# Fitting a nanobody to a DUF5666 protein

A glutamate near the end of a β-strand is the landmark of this site on a DUF5666 domain-containing protein from an Acidobacteriota bacterium. The binder is a nanobody. All structures and binding effects described here are predicted by computer, not measured in a laboratory.

Target, possibly one domain of the protein: MRRWFTVTLVAVVLGSAINGFAHHSTSYYSKEEKDFVKLTGKVVRWEFRSPHSQLYLEAEDKDGKLVTWRFESTPSAWLLREGVKKDSLAAGDIVTVEGFPIPGQPFAWLGMVTKADGTILRPQRSSATPDWWRP

Starting nanobody: QVQLQESGGGLVQAGGSLRLSCAVSGIDISDAKMYWYRQAPGKQRELVAIIGSKRMILYADSAKGRFTISRDNTKNTVYLQMDNLKPEDTAVYYCNADRDGTDYWGQGTQVTVSS

Co-folded model of the target and the binder:
């Protein structure tokens, strides 16, 4: 409820020459521990780009249905500083992803990725990254 | 009390086959995502295969085409059929269940593949 009103206000303000904080807003994503997701599934697509990289993951929900999640991350230049590259992930890879969702929707801010071989990809923390989350 | 008991490991020559079993008590696996992991000495634990609560079946690249995960919900048991085994498959194999975000682990079973 509160995040919907925040998103609405940000969208309205974008039409009125707002300051820079609005285009980096992460108010859509919940920082509450109860909303945290940890999903294992198959990479559908890895978009390594600006202004935001995106990871698409197909995973089974609690009812056994396949759902494609979208995990938003930082611009590719920021990912490179953390050692995350365009070829770090590929379609078909089996990964476990931790993220901070919009409640009730398959959209989340990317926390980290664990590859099948145990390799960890961890983007730089952002304002969407909760303080309680310390992997 | 939830328990996962792996069995079926052993010594086998390269090119051979083994079938691992994971007998589960304390939870109904029909509602769980089931996993096989393995860990060789001095290496990170790696994911081998996943079978979801319904239809999702996924394999790591190291397992594709050689390993088959399956389940029998009436016996509350998950299997890993391993064919065309290679020395690099030598590891302790672990069964893992994820039920509503809670992980349960077995003790592991040793697989040793001789050249």
């Amino acid at each position: 409820m509160r995040r919907w009103f925040t998103v609405t206000l940000v969208a309205v303000v974008l039409g009125s020459a707002i300051n820079g904080f609005a285009h980096h807003s992460t108010s859509y994503y919940s920082k509450e521990e109860k909303d945290f997701v940890k999903l294992t599934g198959k990479v559908v697509r890895w978009e390594f780009r600006s202004p935001h990289s995106q990871l698409y993951l197909e995973a089974e929900d609690k009812d056994g249905k396949l759902v494609t999640w979208r995990f938003e991350s930082t611009p590719s230049a920021w990912l490179l500083r953390e050692g995350v590259k365009k070829d770090s992930l590929a379609a078909g890879d089996i990964v476990t992803v931790e993220g901070f969702p919009i409640p009730g929707q398959p959209f989340a801010w990317l926390g980290m990725v664990t590859k099948a071989d145990g390799t960890i990809l961890r983007p730089q923390r952002s304002s969407a990254t909760p303080d309680w989350w310390r992997p | 009390q939830v328990q996962l008991q792996e069995s079926g490991g052993g010594l086998v020559q390269a090119g051979g086959s083994l079938r691992l079993s994971c007998a589960v008590s304390g939870i109904d696996i029909s509602d769980a995502k089931m996993y096989w992991y393995r860990q060789a000495p001095g290496k990170q634990r790696e994911l081998v295969a996943i079978i979801g609560s319904k239809r999702m079946i996924l394999y790591a690249d190291s397992a594709k085409g050689r390993f088959t995960i399956s389940r029998d919900n009436t016996k509350n048991t998950v299997y890993l059929q391993m064919d065309n085994l290679k020395p690099e498959d030598t590891a302790v194999y672990y069964c893992n269940a994820d039920r509503d975000g809670t992980d349960y682990w077995g003790q592991g079973t040793q697989v040793t593949v001789s050249s």

Numbering runs sequentially along each chain, without an antibody scheme. The glutamate is the target's Glu60, which meets the binder's CDR2 loop. All mutations are in the binder, and each trial modifies, and is compared with, the best design so far, called the working design.

## CDR2 and the surroundings of Glu60

Trial 1 is G52E/K54D, both in CDR2. Gly52 grazes the target's Glu60, while Lys54 hydrogen-bonds to Glu60 and the Asp63 backbone and rests on Gly64. The prediction flags a large affinity loss. No reliable complex emerges, plausibly because two new carboxylates face an already acidic patch.

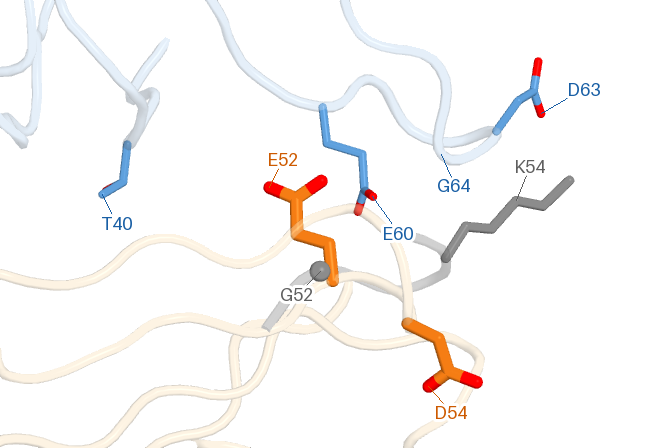
G52E/K54D overlaid on the earlier pose, with old side chains gray, new ones orange and the target's Thr40, Glu60, Asp63 and Gly64 blue. Throughout, dashed lines are the polar contacts of just the one model drawn; some don't hold up in repeat predictions, and the text doesn't count them.

Trial 2, K33T/G52Q, again replaces Gly52, along with CDR1's Lys33, which bonds to the target's Glu60 backbone. In this variant, predicted recognition is far poorer, and the binder's placement is uncertain. Crowding at position 52 or loss of lysine's reach could be responsible.

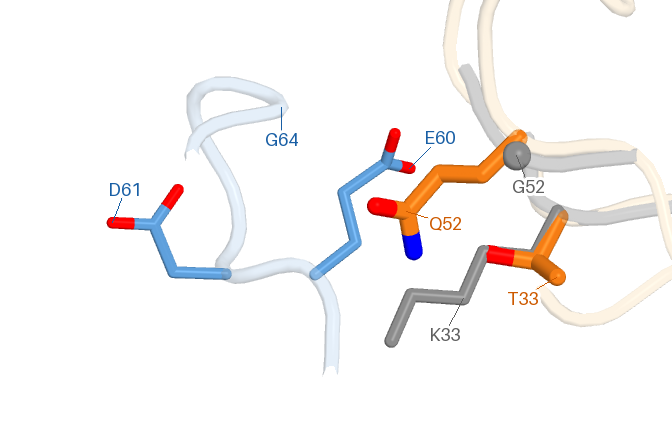
K33T/G52Q overlaid on the earlier pose near the target's Glu60, Asp61 and Gly64.

Trial 3, Y59W/D100S, changes CDR2's Tyr59 and CDR3's Asp100, which only brush the target's Ile94 and Lys62, respectively. If these mutations were made, binding would be expected to suffer badly. The model finds no convincing arrangement, which such light contacts do not explain.

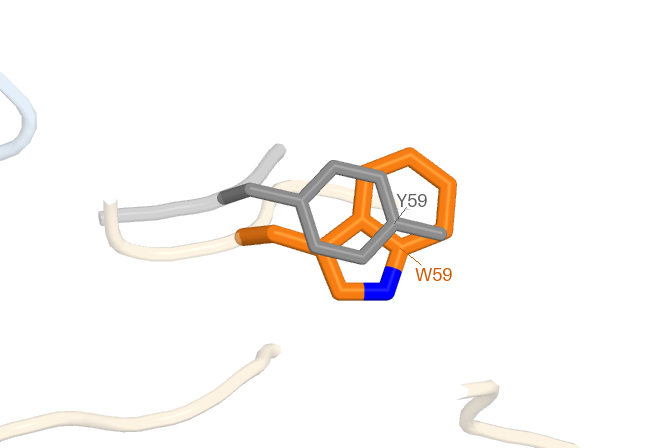
Y59W, with no target residue close enough to draw.

Trial 4 is S53T/K54L. Ser53 bonds to the target's Glu60 through both backbone and side chain, and Lys54 reaches Asp63. A possible affinity loss is predicted. Thr53 keeps both bonds, while Leu54 keeps its backbone bond to Glu60 but leaves Asp63. Removing a positive charge from this acidic neighborhood may be the cost.

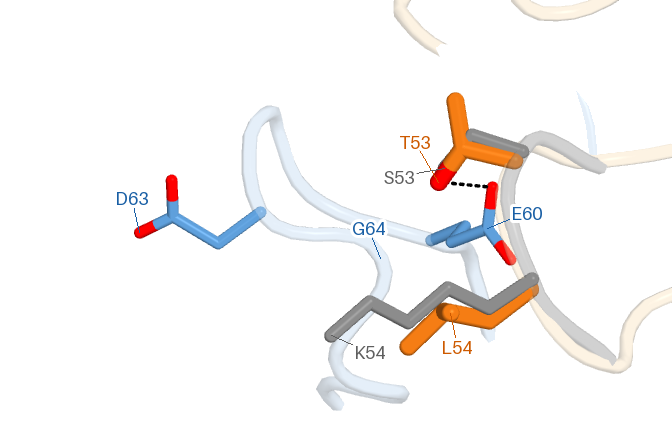
S53T/K54L beside the target's Glu60, Asp63 and Gly64.

Trial 5, S53R/D100T, replaces the same serine and the aspartate near the target's Lys62. Modelled recognition is poorer. Arg53 trades the side-chain bond to Glu60 for bonds to the Asp61 and Lys62 backbone, and Thr100 makes no lasting contact. Arginine may be too long here, though either mutation could be at fault.

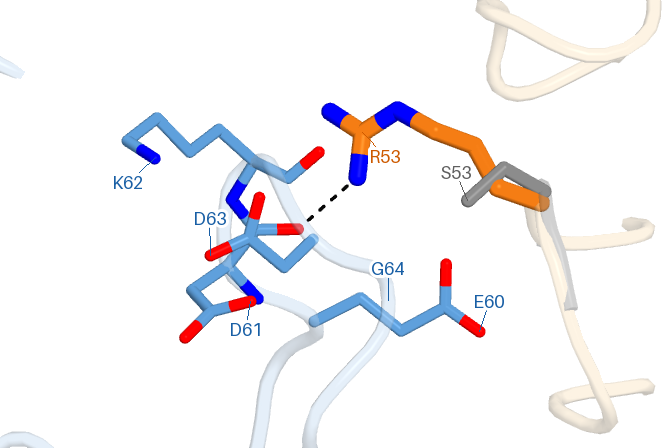
S53R beside the target's Glu60 through Gly64.

Trial 6 combines M56D/Y59W in CDR2. Met56 lies against the target's Glu60 and Leu66 and bonds to Glu60 through its backbone, while Tyr59 skims Ile94. Binding would probably be severely compromised, as the model cannot settle on a complex. Aspartate seems ill suited to both a leucine and a glutamate, but Trp59 also appeared in trial 3.

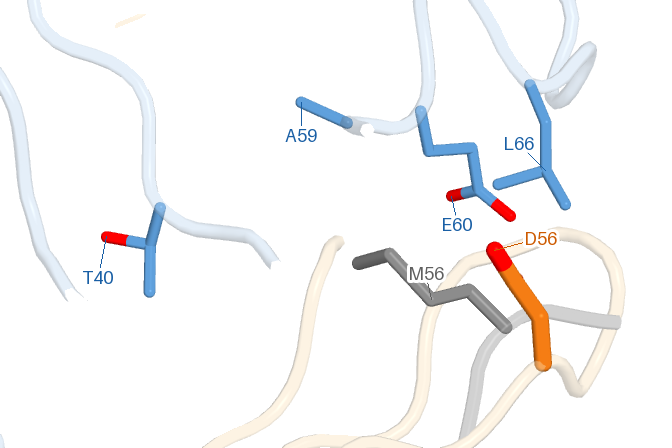
M56D overlaid on the earlier pose near the target's Thr40, Ala59, Glu60 and Leu66.

Trial 7, G52T/Y59F, alters the light contacts with the target's Glu60 and Ile94. The prediction flags a large affinity loss, with no dependable docking. Three different replacements of Gly52 now share this result, suggesting that the loop needs glycine's small size or backbone freedom, although none is tested alone.

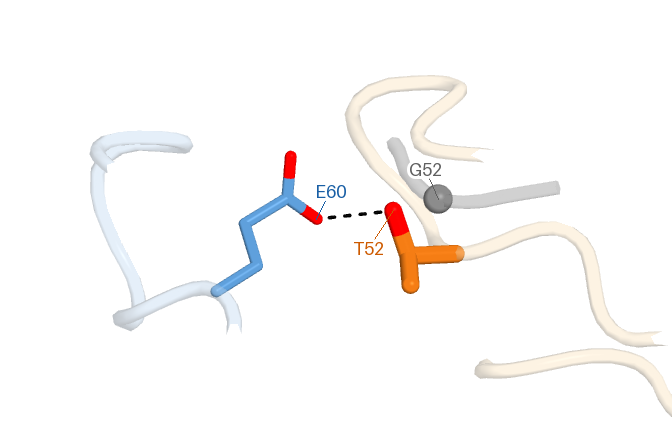
G52T beside the target's Glu60.

Trial 8 is K54D/L58N/D100E. Lys54 meets the target's Glu60 and Asp63, CDR2's Leu58 covers Gly41, Lys42 and Ile94, and Asp100 grazes Lys62. Predicted recognition is much poorer, and the binding geometry is unresolved. Charge repulsion at 54 and lost hydrophobic packing at 58 are both plausible causes.

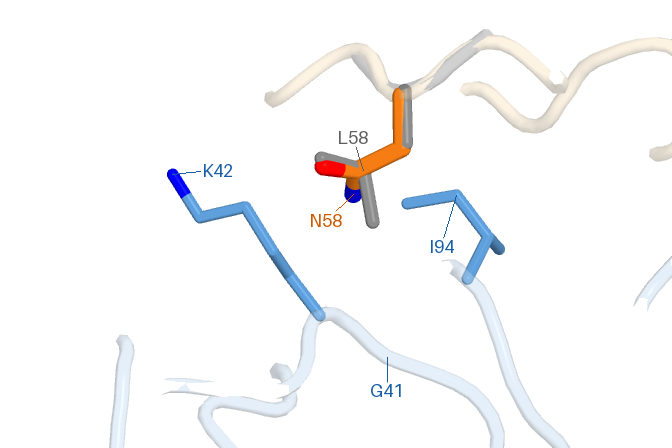
L58N overlaid on the earlier pose near the target's Gly41, Lys42 and Ile94.

## The Thr40 strand and the adjoining CDR2 contacts

Trial 9 is D28T/I50L/R55K. Asp28 in CDR1 has no stable target contact, while in CDR2 Ile50 rests on the target's Thr40 and Arg55 grazes Glu60. If these mutations were made, binding would probably improve. Thr28 stays clear, Leu50 remains on Thr40, and the Lys55 backbone bonds to Glu60. That added bond may help, though no mutation is isolated. All three enter the working design.

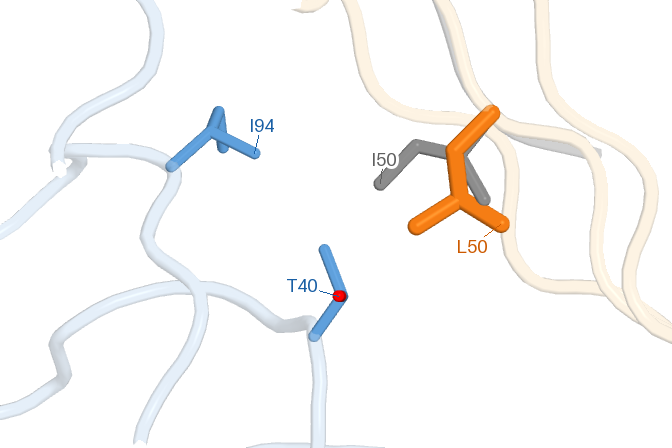
I50L beside the target's Thr40 and Ile94.

Trial 10 is Y35N/S53R/K54N. CDR1's Tyr35 lies on the target's Thr40, Ser53 and Lys54 bond to Glu60, and Lys54 also touches Gly64. The prediction flags a possible affinity loss. Asn35 leaves Thr40, and Glu60 loses its bonds from the side chain at 53 and the Lys55 backbone. Arg53 reaches the Lys62 backbone and the binder's Asp103 gains a salt bridge to the target's Lys38, but these apparently do not compensate.

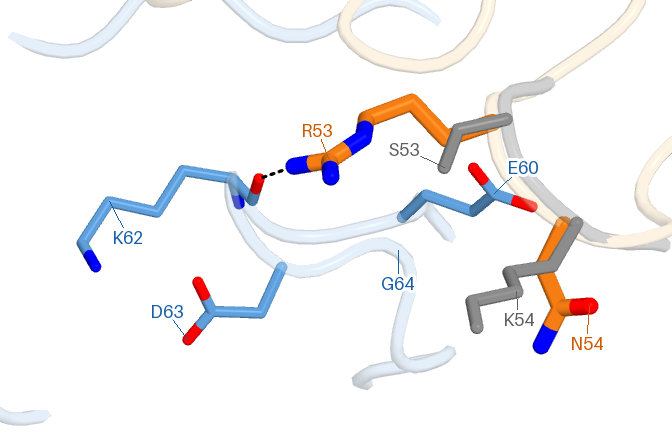
S53R/K54N beside the target's Glu60, Lys62, Asp63 and Gly64.

Trial 11, Y35F/L50F, changes two residues that both rest on the target's Thr40. In this variant, predicted recognition is better. Both phenylalanines keep that contact, perhaps covering the threonine's methyl group more snugly. The binder's Lys33 switches from Glu60 to the Lys38 backbone, Lys54 gains packing against Glu60 and Lys62, and Ser53 gives up its side-chain bond. Both mutations are carried forward.

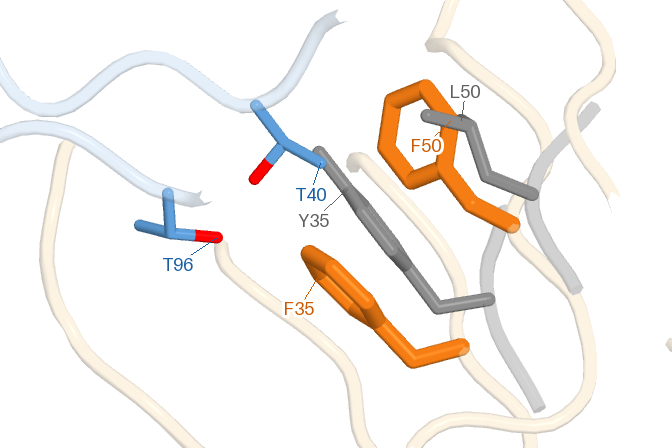
Y35F/L50F beside the target's Thr40 and Thr96.

Trial 12, K33L/K54A, replaces the lysine bonded to the target's Lys38 backbone and the one lying along Glu60, Lys62 and Gly64. Binding would be expected to weaken greatly. No trustworthy complex forms in the model, probably because neither replacement offers lysine's reach, charge or hydrogen-bonding tip.

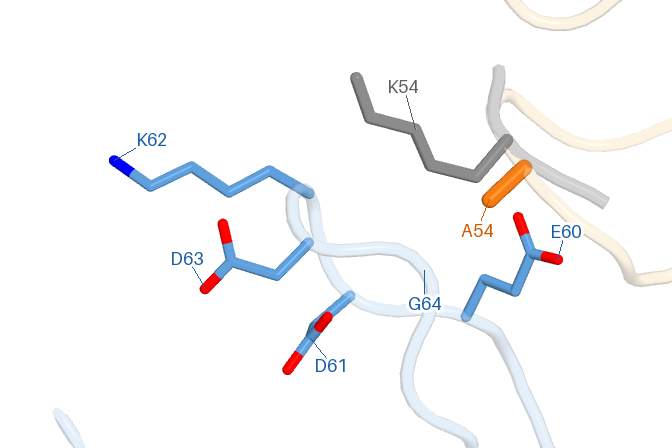
K54A beside the target's Glu60 through Gly64.

## Around Lys38 and across the strands

Trial 13 is R99E/G101R in CDR3. Arg99 has no persistent target contact, and Gly101 only brushes the target's Lys38. The prediction flags a possible affinity gain. Glu99 also makes no lasting contact, but Arg101 bonds to the backbones of Glu33, Lys34 and Phe36 and lies against Phe36 and Lys38. Its guanidinium group likely suits the carbonyls at the end of this short helix, although Glu99 may contribute indirectly. Both join the working design.

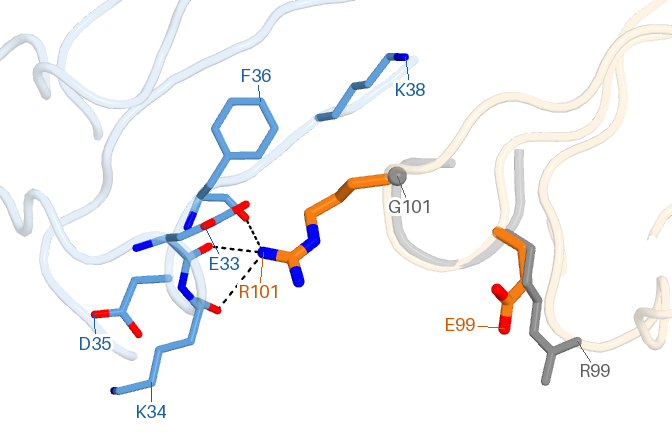
R99E/G101R with the target's Glu33 through Phe36 and Lys38.

Trial 14 is M56W/D98S. Met56 touches the target's Ala59, Glu60 and Leu66 and bonds to Glu60, while CDR3's Asp98 skims Lys38. Modelled recognition is far poorer. Trp56 spreads onto Gly41 and Glu58 but loses the backbone bond to Glu60, and Ser98 drifts out of contact. The binder's Lys33 lets go of Lys38, and its Leu47 leaves Ile94. The bulky ring may displace the binder, so touching more residues need not mean a better fit.

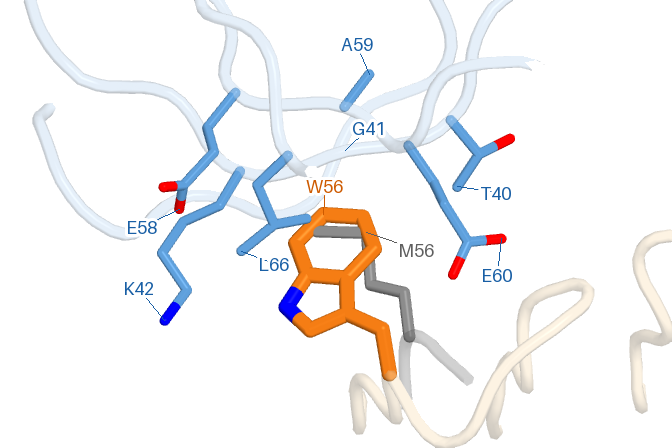
M56W among the target's Gly41, Glu58, Ala59, Glu60 and Leu66.

Trial 15, K33I/Y59A, replaces the lysine bonded to the target's Lys38 backbone and the tyrosine grazing Ile94. Binding would probably be badly compromised. Ala59 still grazes Ile94, but Ile33 has no stable contact, Arg101 loses its bond to the target's Phe36, and Leu47 again leaves Ile94. Lysine's missing hydrogen bond is a plausible cause, though every variant altering Tyr59 also fares poorly.

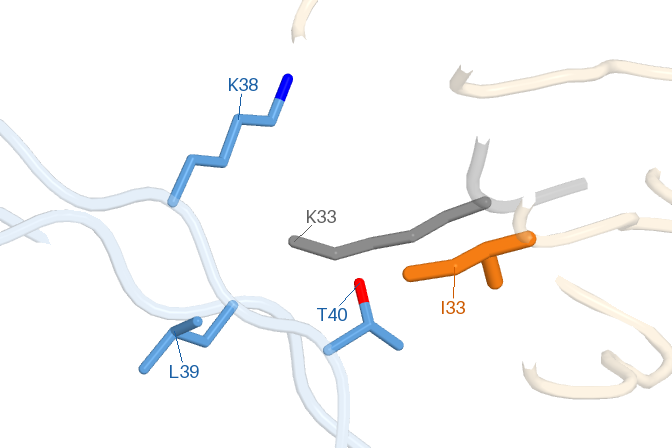
K33I near the target's Lys38, Leu39 and Thr40.

## What the target asks of a binder

The best design is that of trial 13, carrying D28T/Y35F/I50F/R55K/R99E/G101R. It is predicted to bind far better than the starting nanobody, with a confidently modelled interface.

Final nanobody: QVQLQESGGGLVQAGGSLRLSCAVSGITISDAKMFWYRQAPGKQRELVAFIGSKKMILYADSAKGRFTISRDNTKNTVYLQMDNLKPEDTAVYYCNADEDRTDYWGQGTQVTVSS

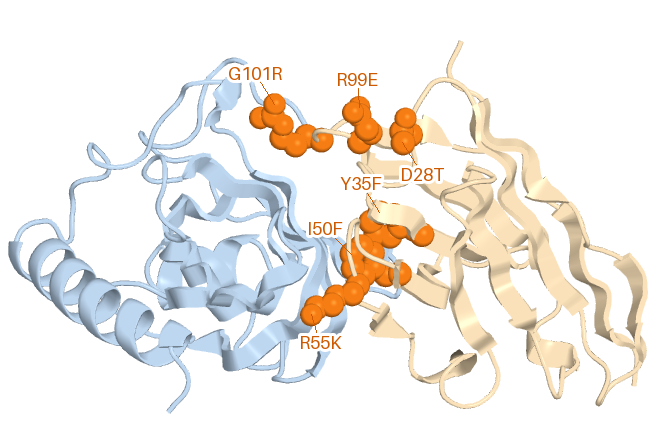
The final complex, with the target pale blue, the binder pale orange and mutated side chains as orange spheres.

The predictions favor a CDR2 whose backbone at positions 53 to 56 surrounds the target's Glu60 with hydrogen bonds, supported by glycine at 52, serine at 53, lysine at 54 and flexible methionine at 56. They favor phenylalanines at 35 and 50 over Thr40, and leucines at 47 and 58 against Ile94, with the framework's Leu47 also bonding to the target's Ala116 backbone. Around the target's Lys38, they favor long hydrogen-bond donors, Lys33 and Arg101, alongside the Asp103 salt bridge.

They disfavor new acidic side chains near Glu60, bulk at 52, 53 or 56, and replacement of Lys33, Lys54 or Tyr59. Because every trial combines mutations, each of these preferences remains an inference.